The target is acyl-coenzyme A thioesterase THEM4 from Verrucomicrobiota.

Target sequence: MDPLPNTKNCFACGLSNPGGLQLKMETDGRVVRALFIPRREHAGFSHAVHGGITTTALDEVMAWAIIATTRRPAYSAEFTVRFTRPILLGERTVVTGEVTSNRRNRLFETRGEVRNERGEICASATGKYLALDPGTALTALEDFPPEARDYFTGSSAM

Starting minibinder sequence: GRRFTLFADDDDMSLEITIEREDGKIVVDVTVRTNSPANQRAIKAKVYRLFGGDPNVIVRITFLPR

Structure prediction before any mutation:
Amino acid sequence: MDPLPNTKNCFACGLSNPGGLQLKMETDGRVVRALFIPRREHAGFSHAVHGGITTTALDEVMAWAIIATTRRPAYSAEFTVRFTRPILLGERTVVTGEVTSNRRNRLFETRGEVRNERGEICASATGKYLALDPGTALTALEDFPPEARDYFTGSSAM
Amino acid sequence: GRRFTLFADDDDMSLEITIEREDGKIVVDVTVRTNSPANQRAIKAKVYRLFGGDPNVIVRITFLPR
């Protein structure tokens, strides 16, 4: 799988956001995946990650699956998450996403999963996403960092 | 590859945005297909507002008919 670019400030993939997830995503052109290791600041109750944080990781990877497949940025319009196993702080998990439907490059459906090291599903999601208009797409690009070297030097995923 | 490309469109224009690194700088290359002078002005203003003040970013904009 080939790396996808990170942004600067995004809560999910921003490398300069100390409170965020700092997900590093990769793709084979259909599936996007990221290693998701929740930290202390991502806690819900007890020793488990907050469900909203897991939701954010899923949303990011599922949205990037649309970009990886179609080169079209999109935002979530509807999102459903089922939580089936708790994820502990420090636990190594893998978040995956893929496009399941594309209606005229305007409305996308995706699915995603979070799996632990045992391969068990901890959370699953479906989502509906809408393609960004040109002005909004430009705004989304503002946050791409100058740390493009690692992304722009290898074999192209995009 | 050293480039990342995005597409976006609506009923009035299409946009192709390529980001790549050249000689230590980030190049943002925007191709706009529209028949609307108002869309041309709006996109130009927005691109320069977002990227034009960063000395490490080079902005290139091309306007084409649709």

All structures and outcomes here are computed predictions, and none has been confirmed by experiment.

## D10T/F51W

Should we expect D10T/F51W to keep, gain or lose binding? It is likely to lose a great deal. Binder Thr10 touches target Pro134 just as the aspartate does. In the binder's helix, Phe51 rests against target Leu141 and Glu142, whereas the larger tryptophan meets Leu138 and Leu141. That shift may signal a poorer fit, though either substitution could be responsible.

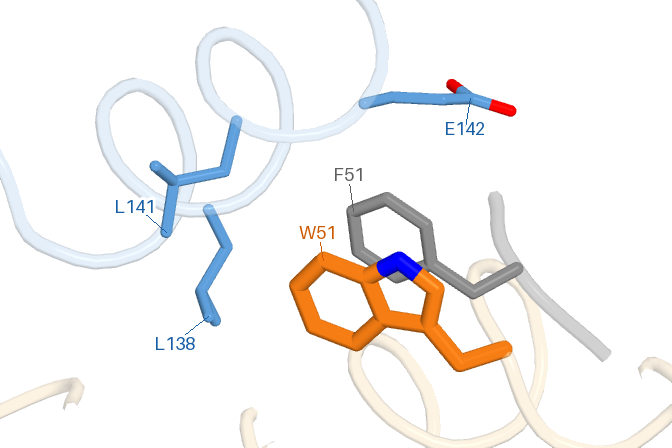
F51W near target Leu138, Leu141 and Glu142, with the old side chain gray, the new one orange and target residues blue. Throughout, dashed lines are the polar contacts of just the one model drawn; only those that persist from model to model count as bonds in the text.

## R3F/A8S

Is R3F/A8S an improvement over the parent sequence? No, it is predicted to be on par. Binder Arg3 only grazes the target, while Phe3 reaches target Ala157 and forms a backbone hydrogen bond with Met158. Binder Ser8 stays against target Pro134 and adds hydrogen bonds to the backbone of Leu132 and Asp133. The extra contacts bring no net benefit, and neither substitution is kept.

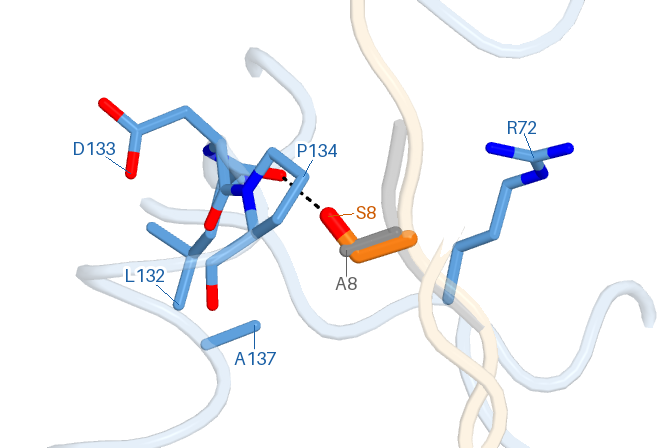
A8S beside target Leu132, Asp133 and Pro134.

## R2H/L50I

Is R2H/L50I tolerated without loss of affinity? No, predicted affinity falls. In the binder's opening loop, Arg2 lies against target Phe152 and shares a backbone hydrogen bond with it; histidine trades both for contact with Tyr151. Binder Ile50 retains leucine's partners, target Leu138 and Glu142, and binder Arg49 gains a salt bridge to that glutamate. The disturbed loop seems the likelier cause.

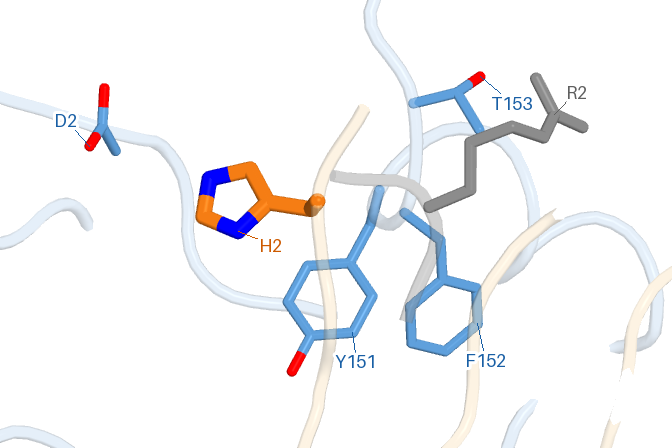
R2H near target Tyr151 and Phe152.

## R2N/F51W

Tighter or looser binding after R2N/F51W? Much looser, by prediction. Binder Asn2 still touches target Phe152 but lacks the backbone hydrogen bond, and binder Trp51 again exchanges target Glu142 for Leu138. A second large loss with tryptophan casts suspicion on its bulk, without isolating it.

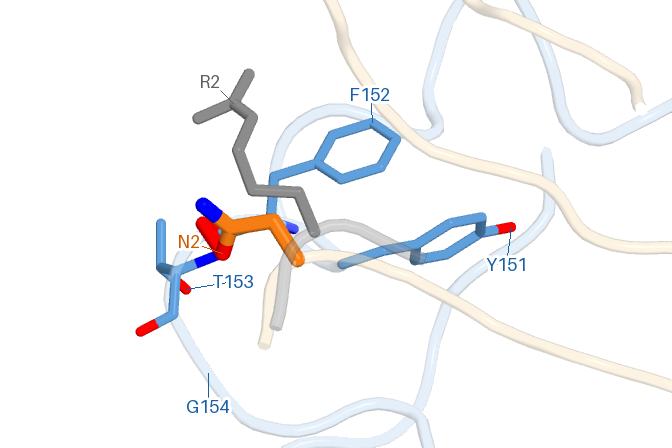
R2N near target Tyr151, Phe152 and Thr153.

## G1L/K46H

Does G1L/K46H reduce binding? Yes, it is expected to. Binder Leu1 finds target Tyr151, where glycine offers hardly any contact. On the binder's helix, Lys46 hydrogen bonds to target Thr139 and the backbone of Gly135, while histidine merely leans on Leu138 and Thr139. Lysine's long, flexible donor may suit this site better.

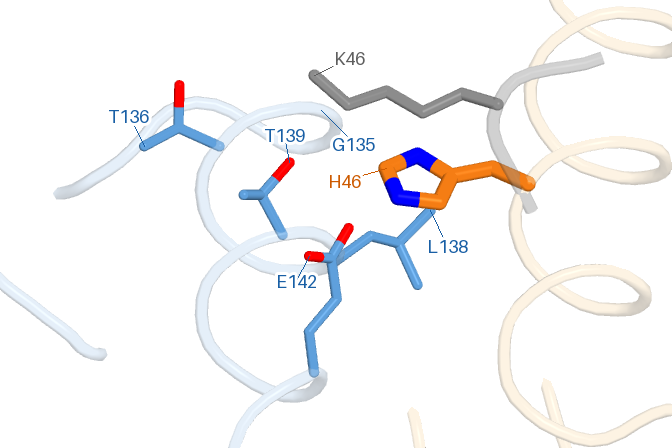
K46H beside target Gly135, Leu138 and Thr139.

## R2Y/F7R/A8R

Would you expect R2Y/F7R/A8R to keep, gain or lose binding? A heavy loss is predicted. In the parent sequence, Arg2, Phe7 and Ala8 meet target Phe152, the Arg71–Arg72 pair and Pro134, respectively. The mutant cannot be placed reliably, so its contacts are unknown, although new arginines near the target's own could plausibly be repelled.

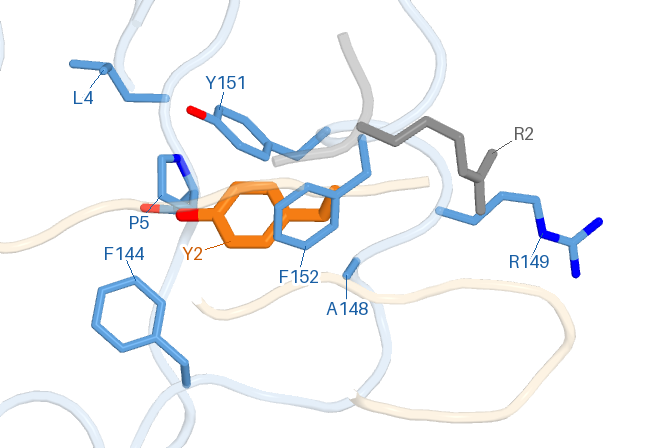
R2Y, overlaid on the parent's pose, near target Pro5, Tyr151 and Phe152.

## R3A/L15A/L50Y

Does R3A/L15A/L50Y improve on the parent sequence? No, it is predicted to be a long step backward. Binder Leu15 and Leu50 both cover target Leu138 in the parent, while binder Arg3 is peripheral. Shrinking one leucine and enlarging the other may spoil that nonpolar fit, but the mutant's position is too uncertain to tell.

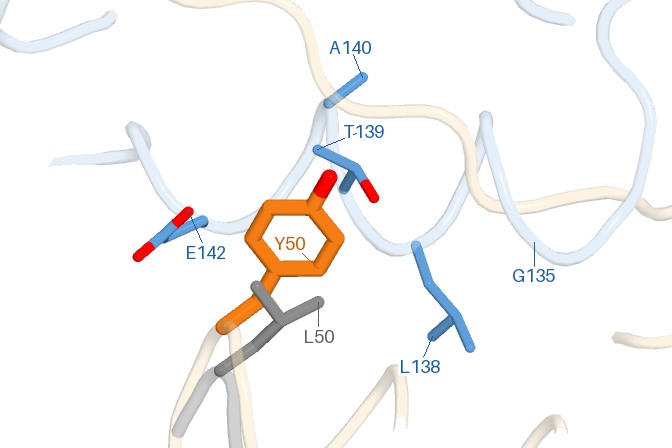
L50Y, overlaid on the parent's pose, near target Leu138, Thr139 and Glu142.

## A8V/D10G

Can the binder take A8V/D10G without losing affinity? No, computed affinity drops sharply. In the binder's first strand, Val8 reaches beyond target Pro134 to Pro73, Asp133 and Ala137, while Gly10 nearly lets go of that Pro134. Binder Leu6 and Ile19 also lose target Leu141, and binder Ile17 loses Leu138. Valine may wedge the surfaces apart, or glycine may loosen the strand.

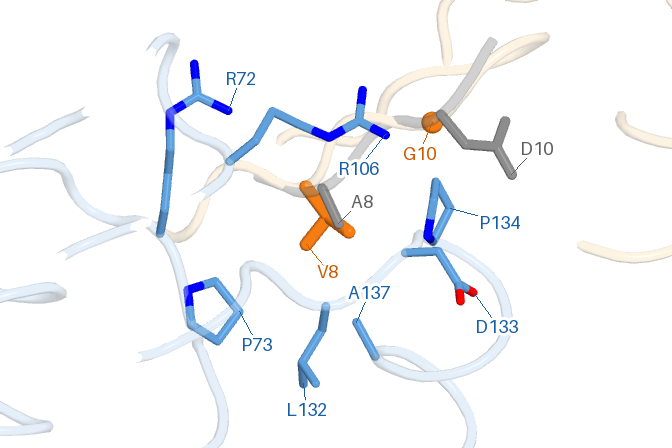
A8V/D10G near target Pro73, Asp133, Pro134 and Ala137.

## A8N/I43V

Is binding tighter or looser with A8N/I43V? Far looser, as modelled. Binder Asn8 adds contacts with target Pro73 and Ala137 and a hydrogen bond to the Leu132 backbone; binder Val43 keeps target Leu138. Yet binder Leu6 and Ile19 again leave target Leu141, and binder Lys46 loses its bond to Gly135. Extra bulk at position 8 may cost packing elsewhere.

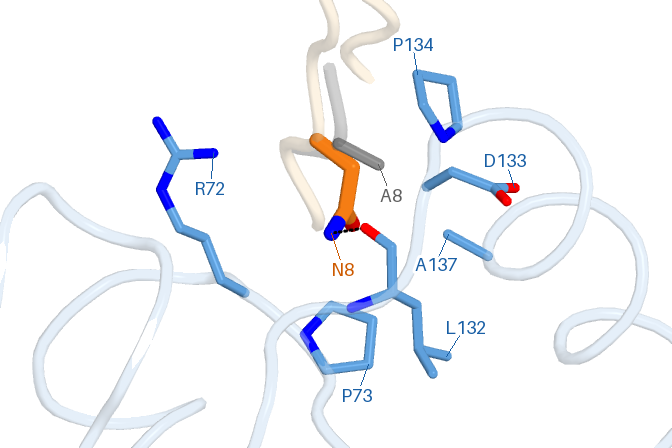
A8N among target Pro73, Leu132, Pro134 and Ala137.

## I17S/L50Y

Does I17S/L50Y weaken binding? Yes, predicted binding weakens. Binder Ile17, in the second strand, covers target Leu138 and Leu141, and binder Leu50 covers Leu138 and Glu142. Neither replacement holds a lasting contact, and the binder sits differently, which suggests that this hydrophobic packing helps set its orientation.

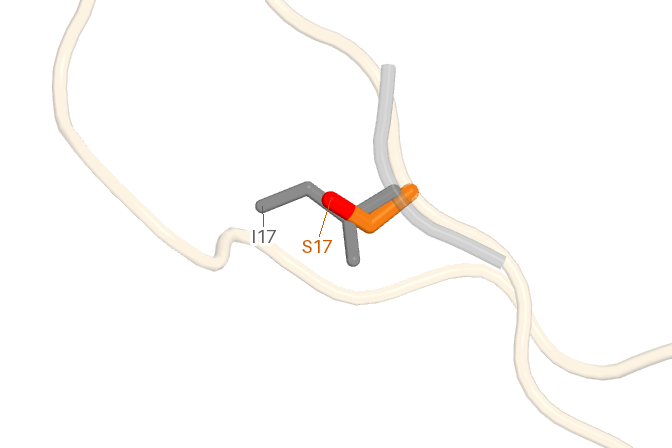
I17S, with the parent binder overlaid on the new pose and no target residue close enough to draw.

## R3K/R21P

Is R3K/R21P expected to keep, gain or lose binding? It is likely to gain. Binder position 3 stays at the fringe. In the second strand, binder Arg21 sits near the similarly charged target Arg149, whereas proline settles against target Phe152. Trading repulsion for nonpolar contact probably helps, even though binder Leu15 slips off target Leu138. This mutant becomes the parent sequence.

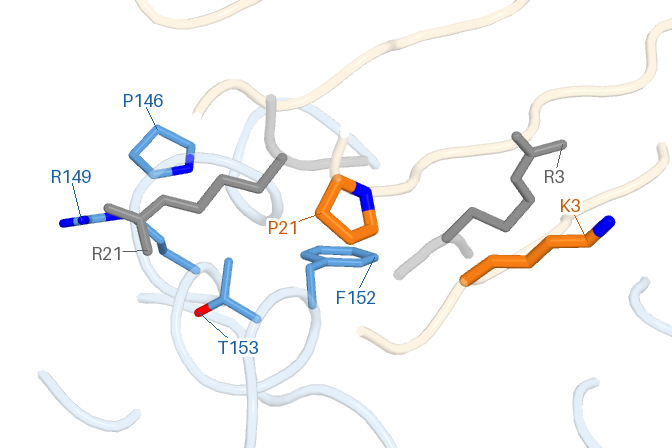
R3K/R21P with target Arg149, Phe152 and Thr153.

## D10Y/D11E

Is D10Y/D11E an advance on the new parent sequence? No, it is a large predicted setback. Binder Tyr10 keeps target Pro134 and adds Asp133, binder Glu11 gives up a faint touch on target Arg106, and binder Lys46 loses target Leu138. These modest changes do not explain so large a drop.

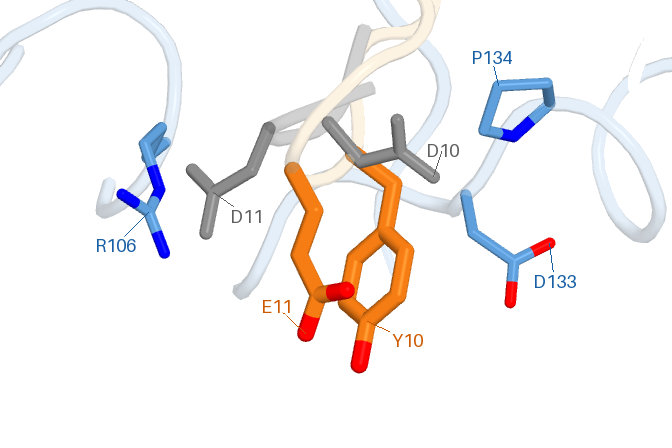
D10Y/D11E near target Arg106, Asp133 and Pro134.

## I43M/L50I

Is I43M/L50I tolerated without loss of affinity? Yes, and predicted affinity even improves. In the parent's helix, Ile43 only brushes target Leu138; the longer, flexible methionine lies against both Leu138 and Pro134. Binder Ile50 preserves the contacts with target Leu138 and Glu142. Methionine's reach is a plausible explanation, though it is not tested alone. Both substitutions are carried forward.

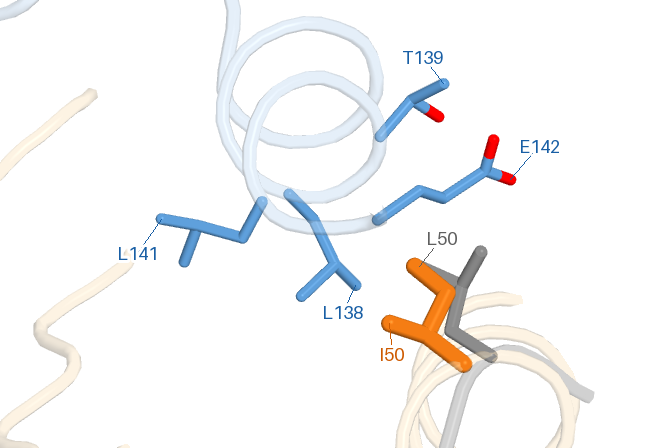
L50I beside target Leu138, Thr139 and Glu142.

## K46H/I50K

Tighter or looser after K46H/I50K? Looser, by prediction. Binder Lys50 adds a salt bridge to target Glu142 and a hydrogen bond to the Thr139 backbone. However, binder His46 lacks lysine's bond to target Gly135, and binder Met43 loses target Pro134. The new polar contacts may not repay those losses and the cost of placing a charge against leucines.

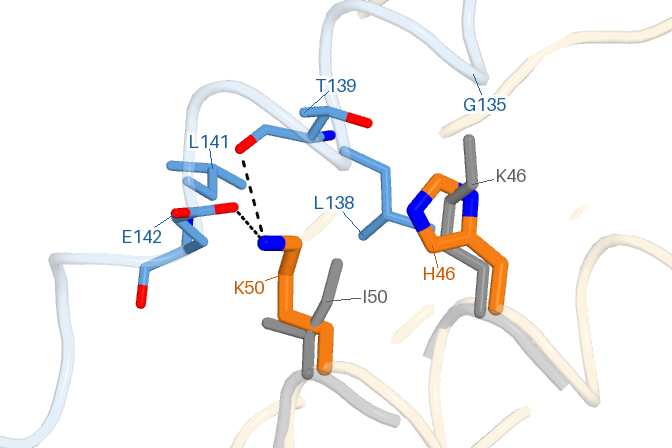
K46H/I50K near target Gly135, Leu138, Thr139 and Glu142.

## F7L/I17V/V47A

Does F7L/I17V/V47A reduce binding? No, predicted binding increases. Binder Leu7 keeps the backbone hydrogen bond to target Arg71 and the packing against Arg71 and Arg72. Binder Val17 retains target Leu141, but it and Ala47 draw back from target Leu138, while binder Met43 gains target Gly135. Smaller side chains may let the surfaces settle, though the contacts offer no clear explanation. All three substitutions join the parent sequence.

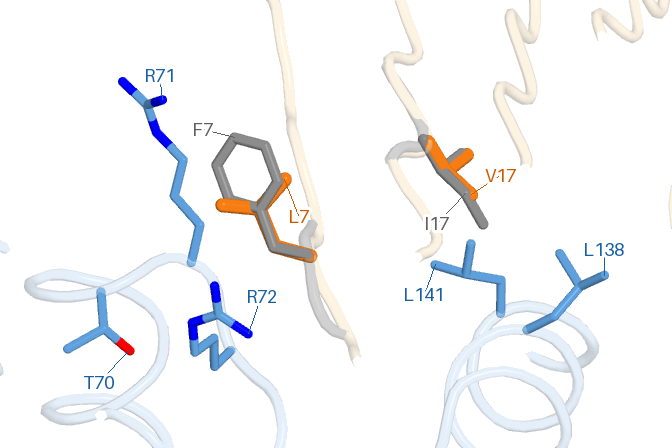
F7L/I17V with target Arg71, Arg72, Leu138 and Leu141.

## F4N/I50V

Should F4N/I50V keep, gain or lose binding? It is expected to lose heavily. Binder Phe4 nestles among target Pro5, Trp64, Ile67, Phe144 and Phe152; the small, polar asparagine instead lies by Phe152, Thr153 and Gly154. Binder Val50 trades target Leu138 and Thr139 for Leu141, and binder Arg2 loses target Pro3 and Tyr151. Vacating the hydrophobic pocket is probably the main cost.

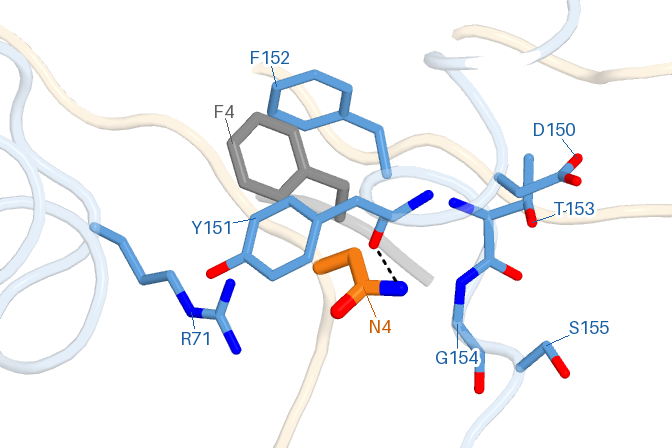
F4N near target Phe152, Thr153 and Gly154.

## A8V/M43Q

Is A8V/M43Q an improvement over the parent sequence? No, it is predicted to be far worse. Binder Val8 again adds target Pro73, Asp133 and Ala137, while the polar Gln43 scarcely reaches methionine's partners, target Pro134, Gly135 and Leu138. Binder Lys46 also loses its bond to target Thr139. Crowding and lost nonpolar packing may both contribute.

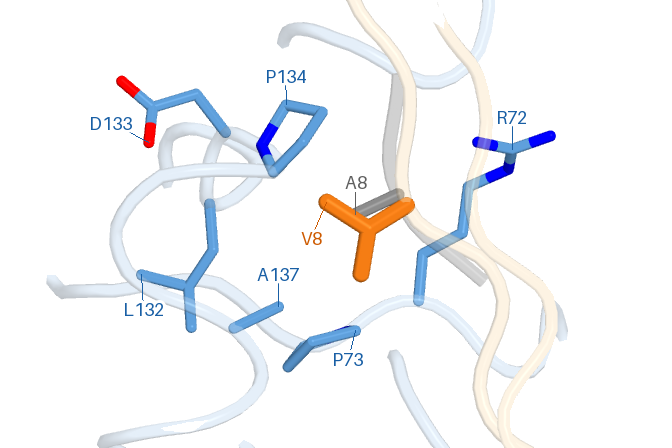
A8V among target Pro73, Asp133, Pro134 and Ala137.

## What the target wants from a binder

The best design carries R3K/F7L/I17V/R21P/I43M/V47A/L50I and is predicted to bind far better than the start, with a confidently modelled interface.

Final sequence: GRKFTLLADDDDMSLEVTIEPEDGKIVVDVTVRTNSPANQRAMKAKAYRIFGGDPNVIVRITFLPR

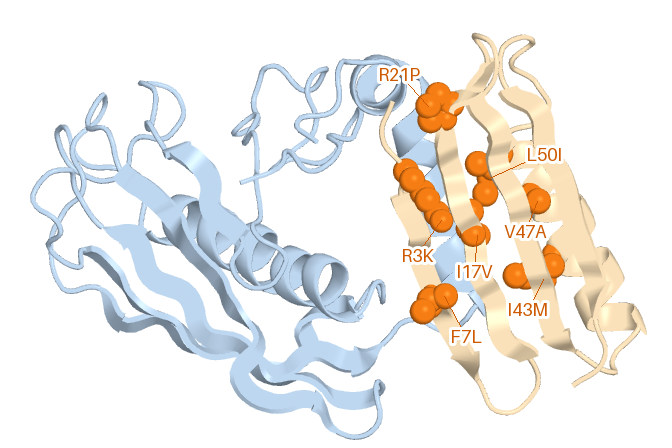
The final complex, with the target pale blue, the binder pale orange and side chains that differ from the start as orange spheres.

The predictions favor a largely hydrophobic binding face. Binder Phe4 fills the pocket around target Trp64 and Phe144, and binder Ile19, Pro21 and Ile26 gather around target Phe152. Binder Leu6, Leu15, Val17, Met43, Ile50 and Phe51 cover the target stretch bearing Pro134, Leu138 and Leu141. A long nonpolar side chain appears to suit position 43 and a medium aliphatic one position 50, while 7, 17 and 47 can be trimmed together.

Polar contacts border this face. Binder Arg2 and Leu7 make backbone hydrogen bonds with target Phe152 and Arg71, binder Asp9 pairs with target Arg72, and binder Lys46 bonds to target Gly135 and Thr139. The predictions also favor a small alanine or serine at binder position 8 and the original aspartate at 10.

They lean against bulk at binder position 8, tryptophan at 51, tyrosine at 50, polar replacements at 4, 17 or 43, replacing Arg2 or Lys46, and positive charge beside the target's arginines. Because every mutant combines substitutions, these preferences remain inferences, but preserving the hydrophobic fit seems to matter more than adding hydrogen bonds or salt bridges.